A helix-borne methionine stands out at this site on the target, a nucleotidyltransferase from Cyanobacteriota. Aromatic side chains of the starting nanobody gather around it, while the CDR3 loop reaches across a neighbouring strand. Every structure and binding outcome here is computed by a predictive model, not measured.

Target: MKIDELLHEKREKILQIAQKHGAYNVRIFDLGVQDKPQLDEEVDFLVNLEPERSLLDQGGLLMELRDLLGCEVYVFTEAGLQEDYRDRVLKEAIPV

Starting binder: QVQLVESGGGLVQAGGSLRLSCTASGYTKSLQIYAWYRQAPGKERELVAAISTDGDIRYADSVKGRFTISRDNTKNTVSLQMDSLKPEDTAVYYCNAFNLYNAPGDQKVFWGQGTQVTVSS

Folding the sequences together gives this model.
């Protein structure tokens, strides 16, 4: 199953897992091939976290999404996004 | 590179105690989360306990009050003290460590090989 089809199929579960960890405004992005030395199937999520949430919520979200999707998953927060990547990530990010 | 090596697994009677240890080596300064997961035959892997470098700690409901996660920064070691063990705790226990850097390409997740814990009736 292609990753785009998997994300569509699992959309409700993705949002349920995100809500469990206090994550909202769930988006995905792709920085493209030229920014990395090698390409593998991966899904980069961009979220906002509720104020009381911690590293363990962000990490729990990452791990549960990996279990759900069966592929490399990474989770970034808008508030913590490094400035060097900010404009590109925000431009590329689309809602789940 | 980070390598995680678990130790301390074994066979123990119900009601007994066991202490798991996981030592991280290599480029460990970037690690922000250490966790123990377990997987019993025929079941999905589940989180047991997690600890962050900021000192935040979480436990699965099934182990609260019985298990204690702790971390020794001087030895890059995370431990899981398991008390009042039950047959339901029988599983392979995996050490997990990773960072959540907010730079694309910099997040890394590492796993140990696992250590068997068997709790007999």
């Amino acid at each position: 199953m292609k990753i785009d089809e998997l994300l569509h199929e699992k959309r409700e579960k993705i949002l349920q897992i995100a809500q469990k960890h206090g994550a909202y405004n769930v988006r995905i992005f792709d920085l493209g091939v030229q920014d990395k030395p090698q390409l593998d199937e991966e899904v980069d999520f961009l979220v906002n976290l509720e104020p009381e949430r911690s590293l363990l919520d962000q990490g729990g979200l990452l791990m549960e999404l990996r279990d759900l999707l069966g592929c490399e998953v990474y989770v970034f927060t808008e508030a913590g996004l490094q400035e060097d990547y900010r404009d590109r990530v925000l431009k590329e990010a689309i809602p789940v | 590179q980070v390598q995680l090596v678990e130790s301390g697994g074994g066979l123990v009677q119900a009601g007994g105690s066991l202490r798991l240890s996981c030592t991280a080596s290599g480029y460990t300064k970037s690690l922000q989360i250490y966790a123990w997961y377990r997987q019993a035959p025929g079941k999905e892997r589940e989180l047991v306990a997690a600890i962050s470098t900021d000192g935040d700690i979480r436990y699965a409901d099934s182990v609260k009050g019985r298990f204690t996660i702790s971390r020794d920064n001087t030895k890059n070691t995370v431990s899981l003290q398991m008390d009042s063990l039950k047959p339901e705790d029988t599983a392979v226990y995996y050490c997990n460590a990773f960072n959540l850097y907010n730079a694309p390409g910099d997040q890394k997740v590492f796993w140990g090989q696992g250590t068997q814990v068997t709790v007999s009736s």

Numbering runs sequentially along each chain, not by an antibody scheme. Mutations are always in the binder, and each variant is built on and compared with the incumbent, the best design so far.

Q: Binder I33 rests on target L55 and L56, and P104 on target F29, L31 and Y85. Is I33->V + P104->L a good idea for binding?

A: Bad idea; predicted binding drops. Both positions keep their partners, and L104 adds target F76, so the contacts do not explain the loss.

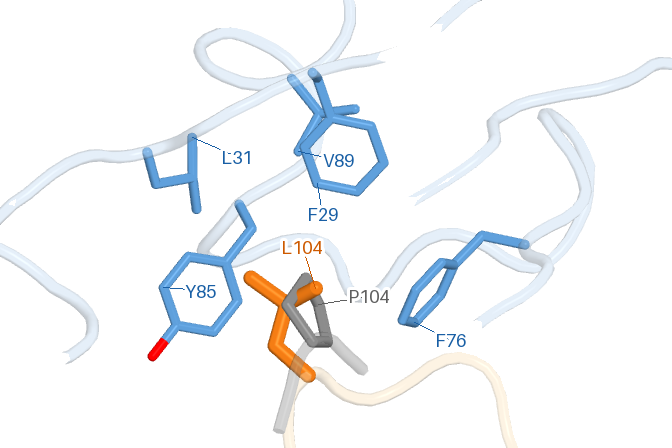
P104->L, old side chain gray and new orange, with target F29, L31, F76 and Y85 in blue. Dashes in these pictures mark polar contacts in a single prediction; the text follows the consensus of the predictions, so the two can differ.

Q: Binder Y101 grazes target F76, Q107 lies against target Y74 and F76 and hydrogen-bonds to the V75 backbone, and V109 meets target R66. Does Y101->H + Q107->L + V109->T strengthen binding?

A: No, modelled binding gets much weaker. T109 hydrogen-bonds to target R66, but L107 loses the V75 bond and binder N102 loses its bonds to target T77. Those polar links probably help position CDR3.

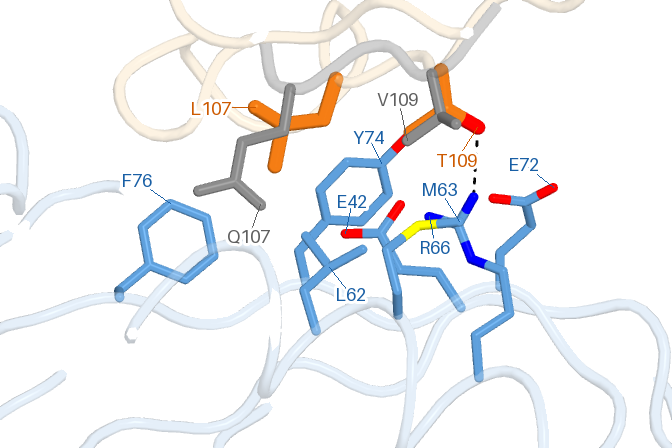
Q107->L + V109->T near target R66, Y74 and F76.

Q: Binder F98 covers target G59 and M63, and V109 meets target R66. Which way does binding move with F98->N + V109->W?

A: Sharply downward in the prediction. N98 hardly reaches target M63, while W109 stays on R66. Asparagine may be too short, or tryptophan too bulky.

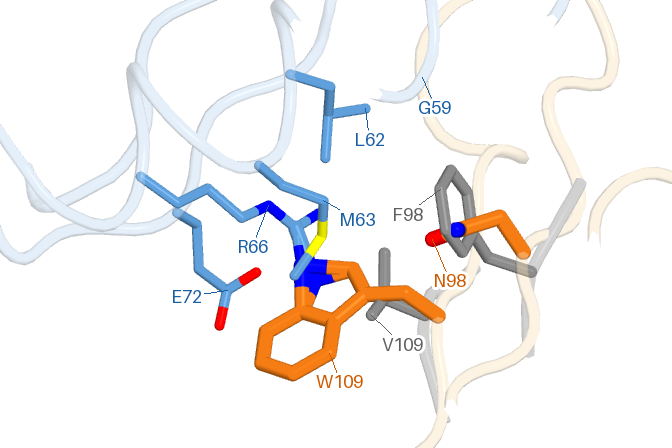
F98->N + V109->W beside target G59, M63 and R66.

Q: Binder A50 brushes target L56, L100 contacts target L55, Q58 and G59, and Q107 holds the target strand. Good idea or bad: A50->L + L100->V + Q107->M?

A: Bad; computed affinity falls steeply. L50 gains packing against target L56, but V100 leaves G59 and M107 trades the V75 bond for a backbone bond to Y74. Losing the glutamine amide is again a plausible cost.

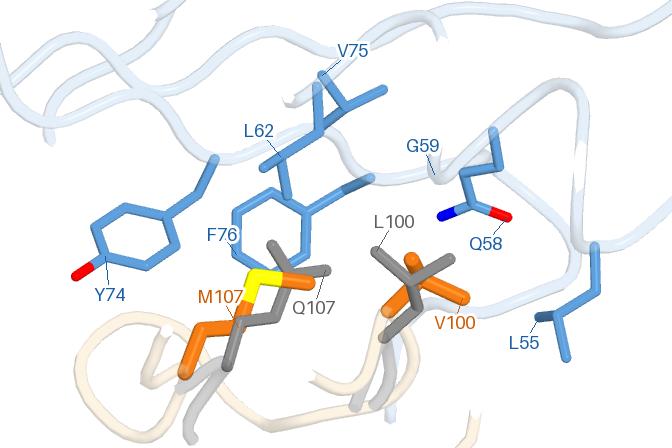
L100->V + Q107->M with target Q58, G59, Y74 and V75.

Q: Binder R58 contacts target S54 and L56 and salt-bridges to D57, F98 covers target G59 and M63, and A103 meets target Q82 and Y85. Does R58->Y + F98->Q + A103->V strengthen binding?

A: Yes, predicted binding strengthens, and this becomes the incumbent. Y58 gives up the salt bridge, Q98 and V103 keep their partners, and binder N102 gains a hydrogen bond to the target G80 backbone. A better-seated CDR3 may outweigh the loss, though no single mutation can be credited.

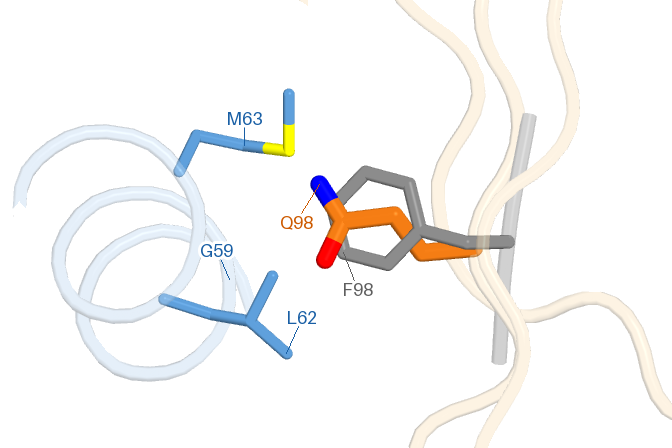
F98->Q against target G59, L62 and M63.

Q: Binder L31 has no steady contact, N102 hydrogen-bonds to the target backbone at G80 and Q82, and K108 grazes target Y74. Which way does L31->I + N102->V + K108->R move binding?

A: Downward: modelled binding deteriorates. R108 forms salt bridges with target E42 and D44, but V102 leaves the target loop and binder Q107 releases the strand. The new charge pairs apparently cannot compensate.

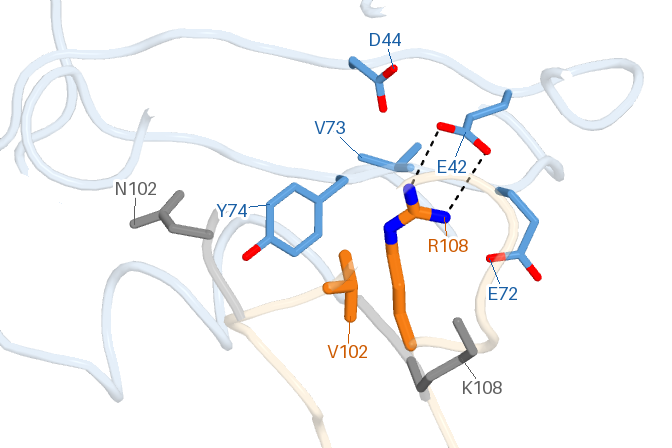
N102->V + K108->R near target E42, D44 and Y74, with the old binder overlaid on the new pose.

Q: Binder Y58 brushes target L56, Y101 hydrogen-bonds to target Q82, and N102 grips target G80 to Q82. Is Y58->L + Y101->S + N102->P a good idea?

A: Bad idea; expected affinity drops. S101 makes a backbone bond to target Y74, but P102 loses the loop's hydrogen bonds and binder V103 leaves target Q82 and Y85. Proline cannot donate a hydrogen bond, which probably contributes.

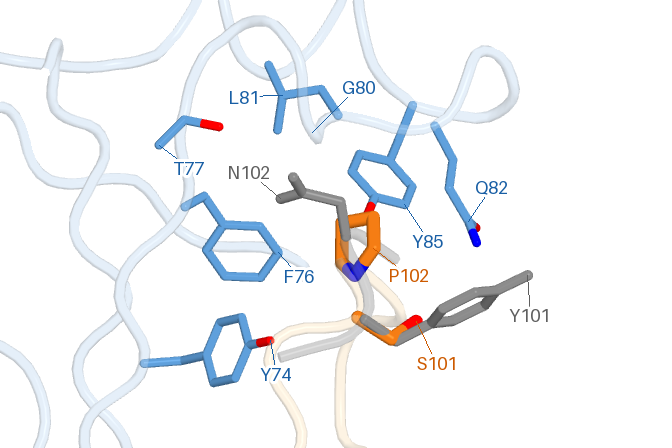
Y101->S + N102->P among target Y74, F76, G80 and Q82.

Q: Binder Q32 skims target L55, and P104 nestles among target F29, L31, F76 and Y85. Does Q32->G + P104->V strengthen binding?

A: No, it is predicted to get much weaker. Binder positions 103 and 104 both lose target Y85. Proline's ring may hold this turn in shape, although glycine could also loosen CDR1.

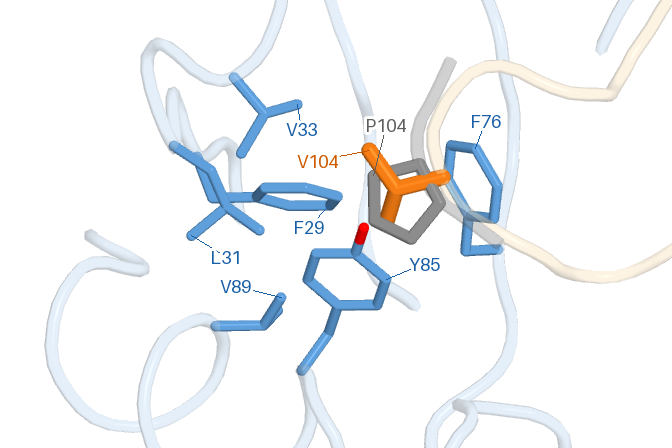
P104->V among target F29, L31, F76 and Y85.

Q: Binder N96 lightly touches target M63, and N102 holds target G80 to Q82. What direction does binding take with N96->H + N102->V?

A: Steeply downward, as computed. H96 settles against target M63 as binder Q98 loses it, V102 drops the loop bonds, and binder Q107 loses target V75. Valine's lack of an amide is one likely cause.

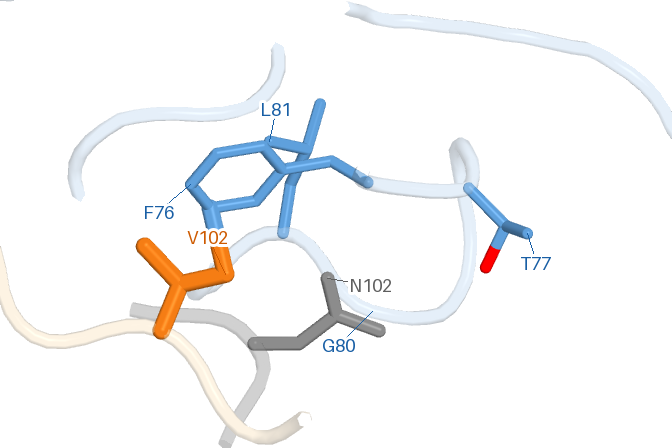
N102->V near target F76, G80 and L81.

Q: Binder I51 grazes target L56, D56 hydrogen-bonds to target S54 and leans on L56, and L100 meets target Q58. Good idea or bad: I51->V + D56->Y + L100->F?

A: Bad; predicted binding drops a long way. The pose shifts, V51 and Y56 have no steady partner, and CDR3 loses its bonds to target G80 and V75. The aromatic rings may be too large to fit.

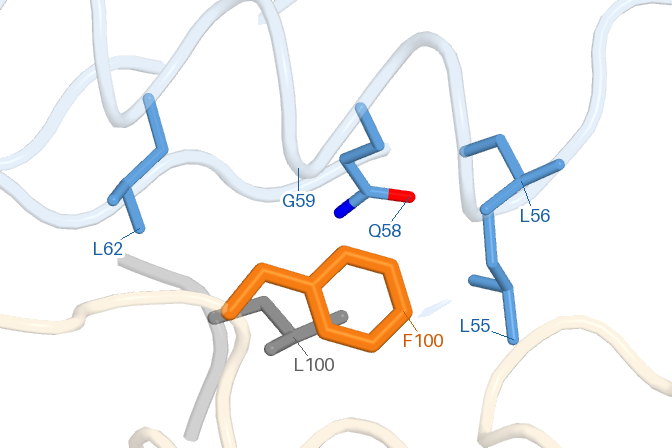
L100->F near target L55, L56 and Q58, with the old binder overlaid on the new pose.

Q: Binder A50 brushes target L56, L100 meets target Q58, and N102 bonds to target G80 and Q82. Does A50->S + L100->M + N102->F strengthen binding?

A: No, modelled binding weakens. M100 adds target L55 and G59, but F102 retains only target L81. Extra hydrophobic contact seems a poor trade for the hydrogen bonds.

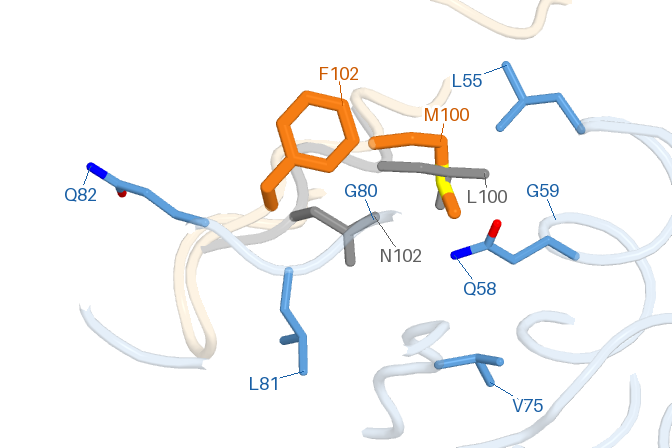
L100->M + N102->F with target L55, Q58, G59 and L81.

Q: Binder I57 skims target L56, and Y101 hydrogen-bonds to target Q82. Which way does I57->L + Y101->S move binding?

A: Upward: predicted binding improves, and both mutations carry forward. S101 gives up that bond, while binder N102 now packs against target Q82 and binder D56 against target S54. A smaller neighbour may let N102 settle, but the two mutations are not separated.

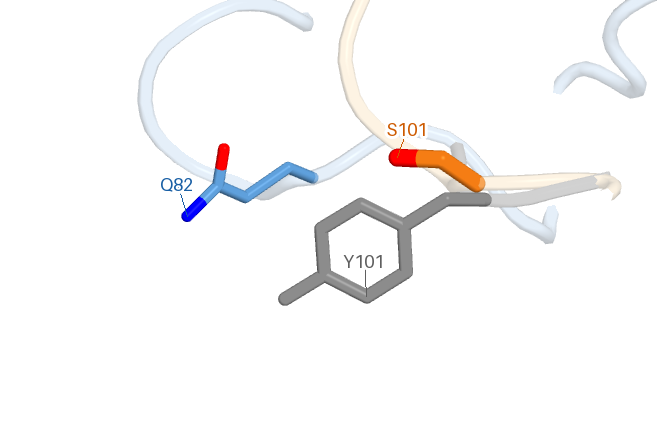
Y101->S beside target Q82.

Q: Binder Q32 grazes target L55, V103 rests on target Q82 and Y85, and K108 has no steady partner. Is Q32->N + V103->I + K108->R a good idea?

A: Good idea; computed affinity rises, giving a new incumbent. I103 keeps the same partners, N32 and R108 touch the target only lightly, and binder L100 regains target G59. Isoleucine may fill the space better, though the contacts say little.

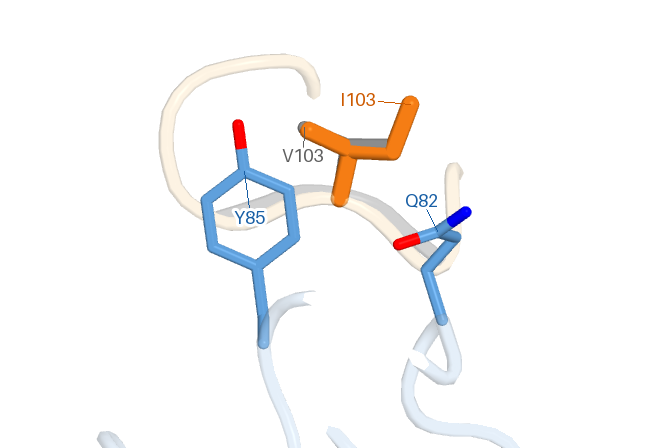
V103->I against target Q82 and Y85.

Q: Binder L57 and Y58 brush target L56, and N102 grips target G80 to Q82. Does L57->T + Y58->G + N102->V strengthen binding?

A: No, expected binding is far weaker. V102 makes a backbone bond to target Y85 but loses those to G80 and Q82, and binder P104 leaves target F76. The missing amide is again suspect, alongside a more flexible CDR2.

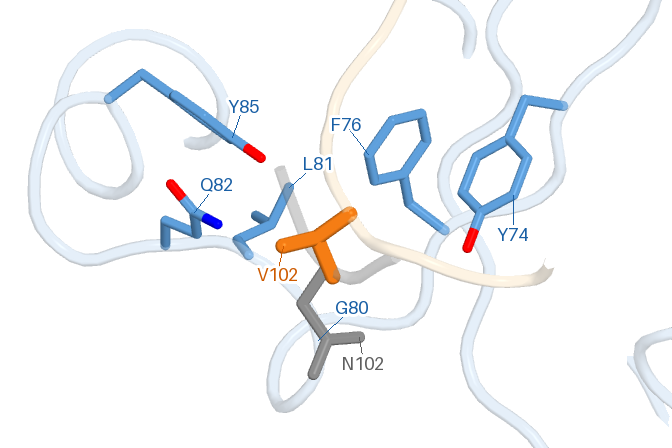
N102->V with target G80, Q82 and Y85.

Q: Binder Y58 skims target L56, N102 holds the target loop, and P104 sits among target F29, L31, F76 and Y85. Where does Y58->L + N102->L + P104->A take binding?

A: Far downward in the model. L58 packs against target L56, but L102 loses the loop bonds, A104 loses target F29 and Y85, and binder I103 loses its packing. The CDR3 tip appears to come unseated.

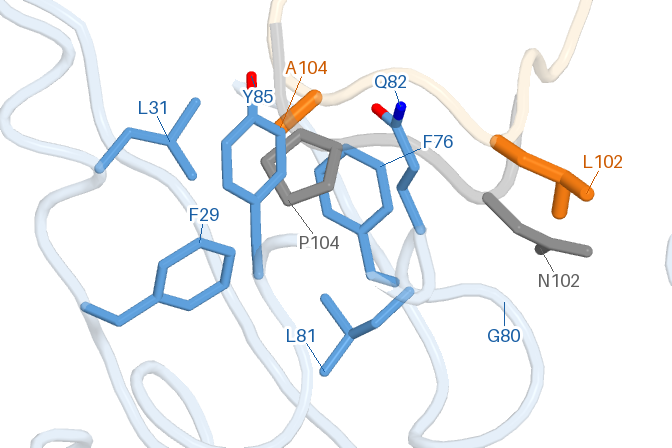
N102->L + P104->A among target F29, F76, G80 and Y85.

Q: Binder D54 grazes target L55, I103 meets target Q82 and Y85, and V109 lies on target M63 and R66. Good idea or bad: D54->S + I103->Y + V109->R?

A: Bad; predicted affinity falls sharply. Y103 and R109 keep those partners, but R109 brings a positive charge close to target R66. Repulsion is a likely cost, and tyrosine's bulk may add to it.

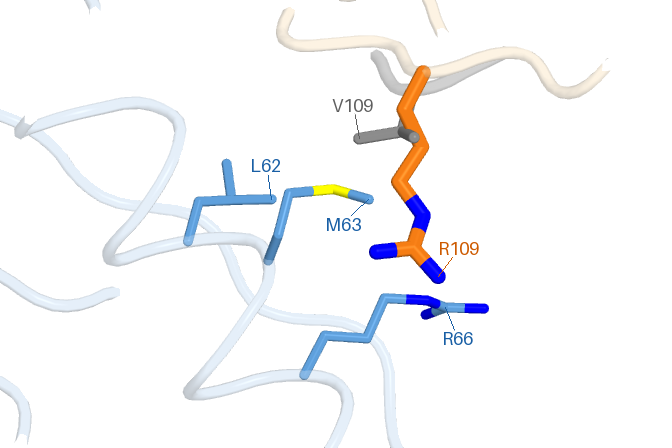
V109->R beside target L62, M63 and R66.

Q: Binder D56 rests on target S54 and L56, and N96 brushes target M63. Does D56->N + N96->D strengthen binding?

A: No, computed binding weakens greatly. Both positions keep their contacts, but binder Q98 loses its packing and hydrogen bond with target G59. A charge near the methionine may be unwelcome, though the contacts leave the cause unclear.

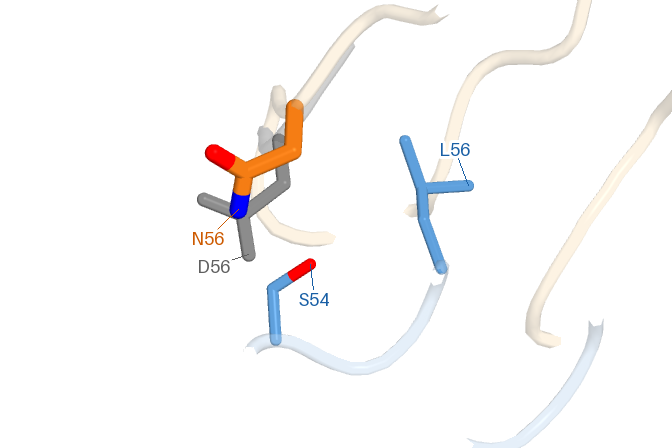
D56->N beside target S54 and L56.

Q: Binder I51 grazes target L56, S52 lies against target L55 and L56, and L100 covers target Q58 and G59. Which way does I51->L + S52->K + L100->A move binding?

A: Strongly downward in the prediction, with no placement reliable enough to read contacts from. Lysine may crowd the target leucines while alanine removes packing, but this is conjecture.

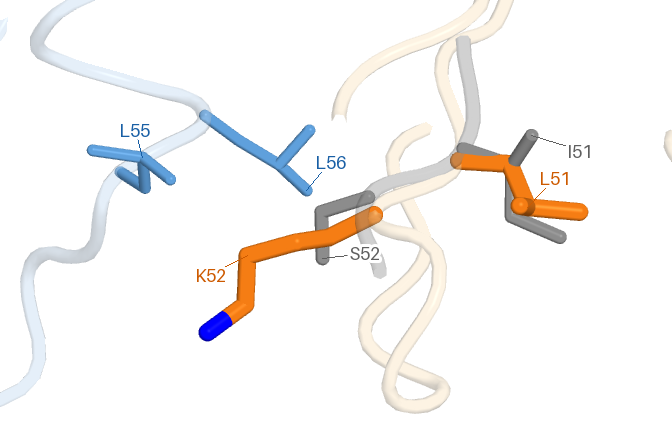
I51->L + S52->K near target L55 and L56.

The best design overall is the incumbent formed by Q32->N + V103->I + K108->R, which also retains I57->L, R58->Y, F98->Q and Y101->S. Its interface is confidently modelled, and it is predicted to bind far better than the start.

Final binder: QVQLVESGGGLVQAGGSLRLSCTASGYTKSLNIYAWYRQAPGKERELVAAISTDGDLYYADSVKGRFTISRDNTKNTVSLQMDSLKPEDTAVYYCNAQNLSNIPGDQRVFWGQGTQVTVSS

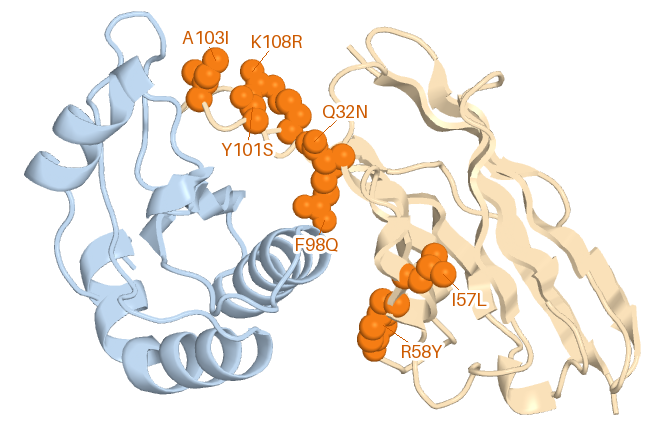
The final complex, target pale blue and binder pale orange, with side chains changed from the start as orange spheres.

The predictions favor a CDR3 that hydrogen-bonds to the target's backbone and packs against its aromatic rings. That means amides at binder N102, for the target G80 to Q82 loop, and at binder Q107, for target V75. Between them, they favor a branched aliphatic residue at binder 103 against target Q82 and Y85, and proline at 104 among target F29, L31, F76 and Y85.

Along the helix, the favored binder surrounds target M63 with aromatic Y37 and W111, long polar Q98 and compact V109. It sets L100 on target Q58 and G59, and I33 with the small polar S52 and D56 around target L55 and L56.

Because the mutations come in groups, the warnings are inferences. The predictions argue against hydrophobic replacements at binder 102 or 107, losing the proline at 104, bulky residues at 52 or 56, and positive charge facing target R66.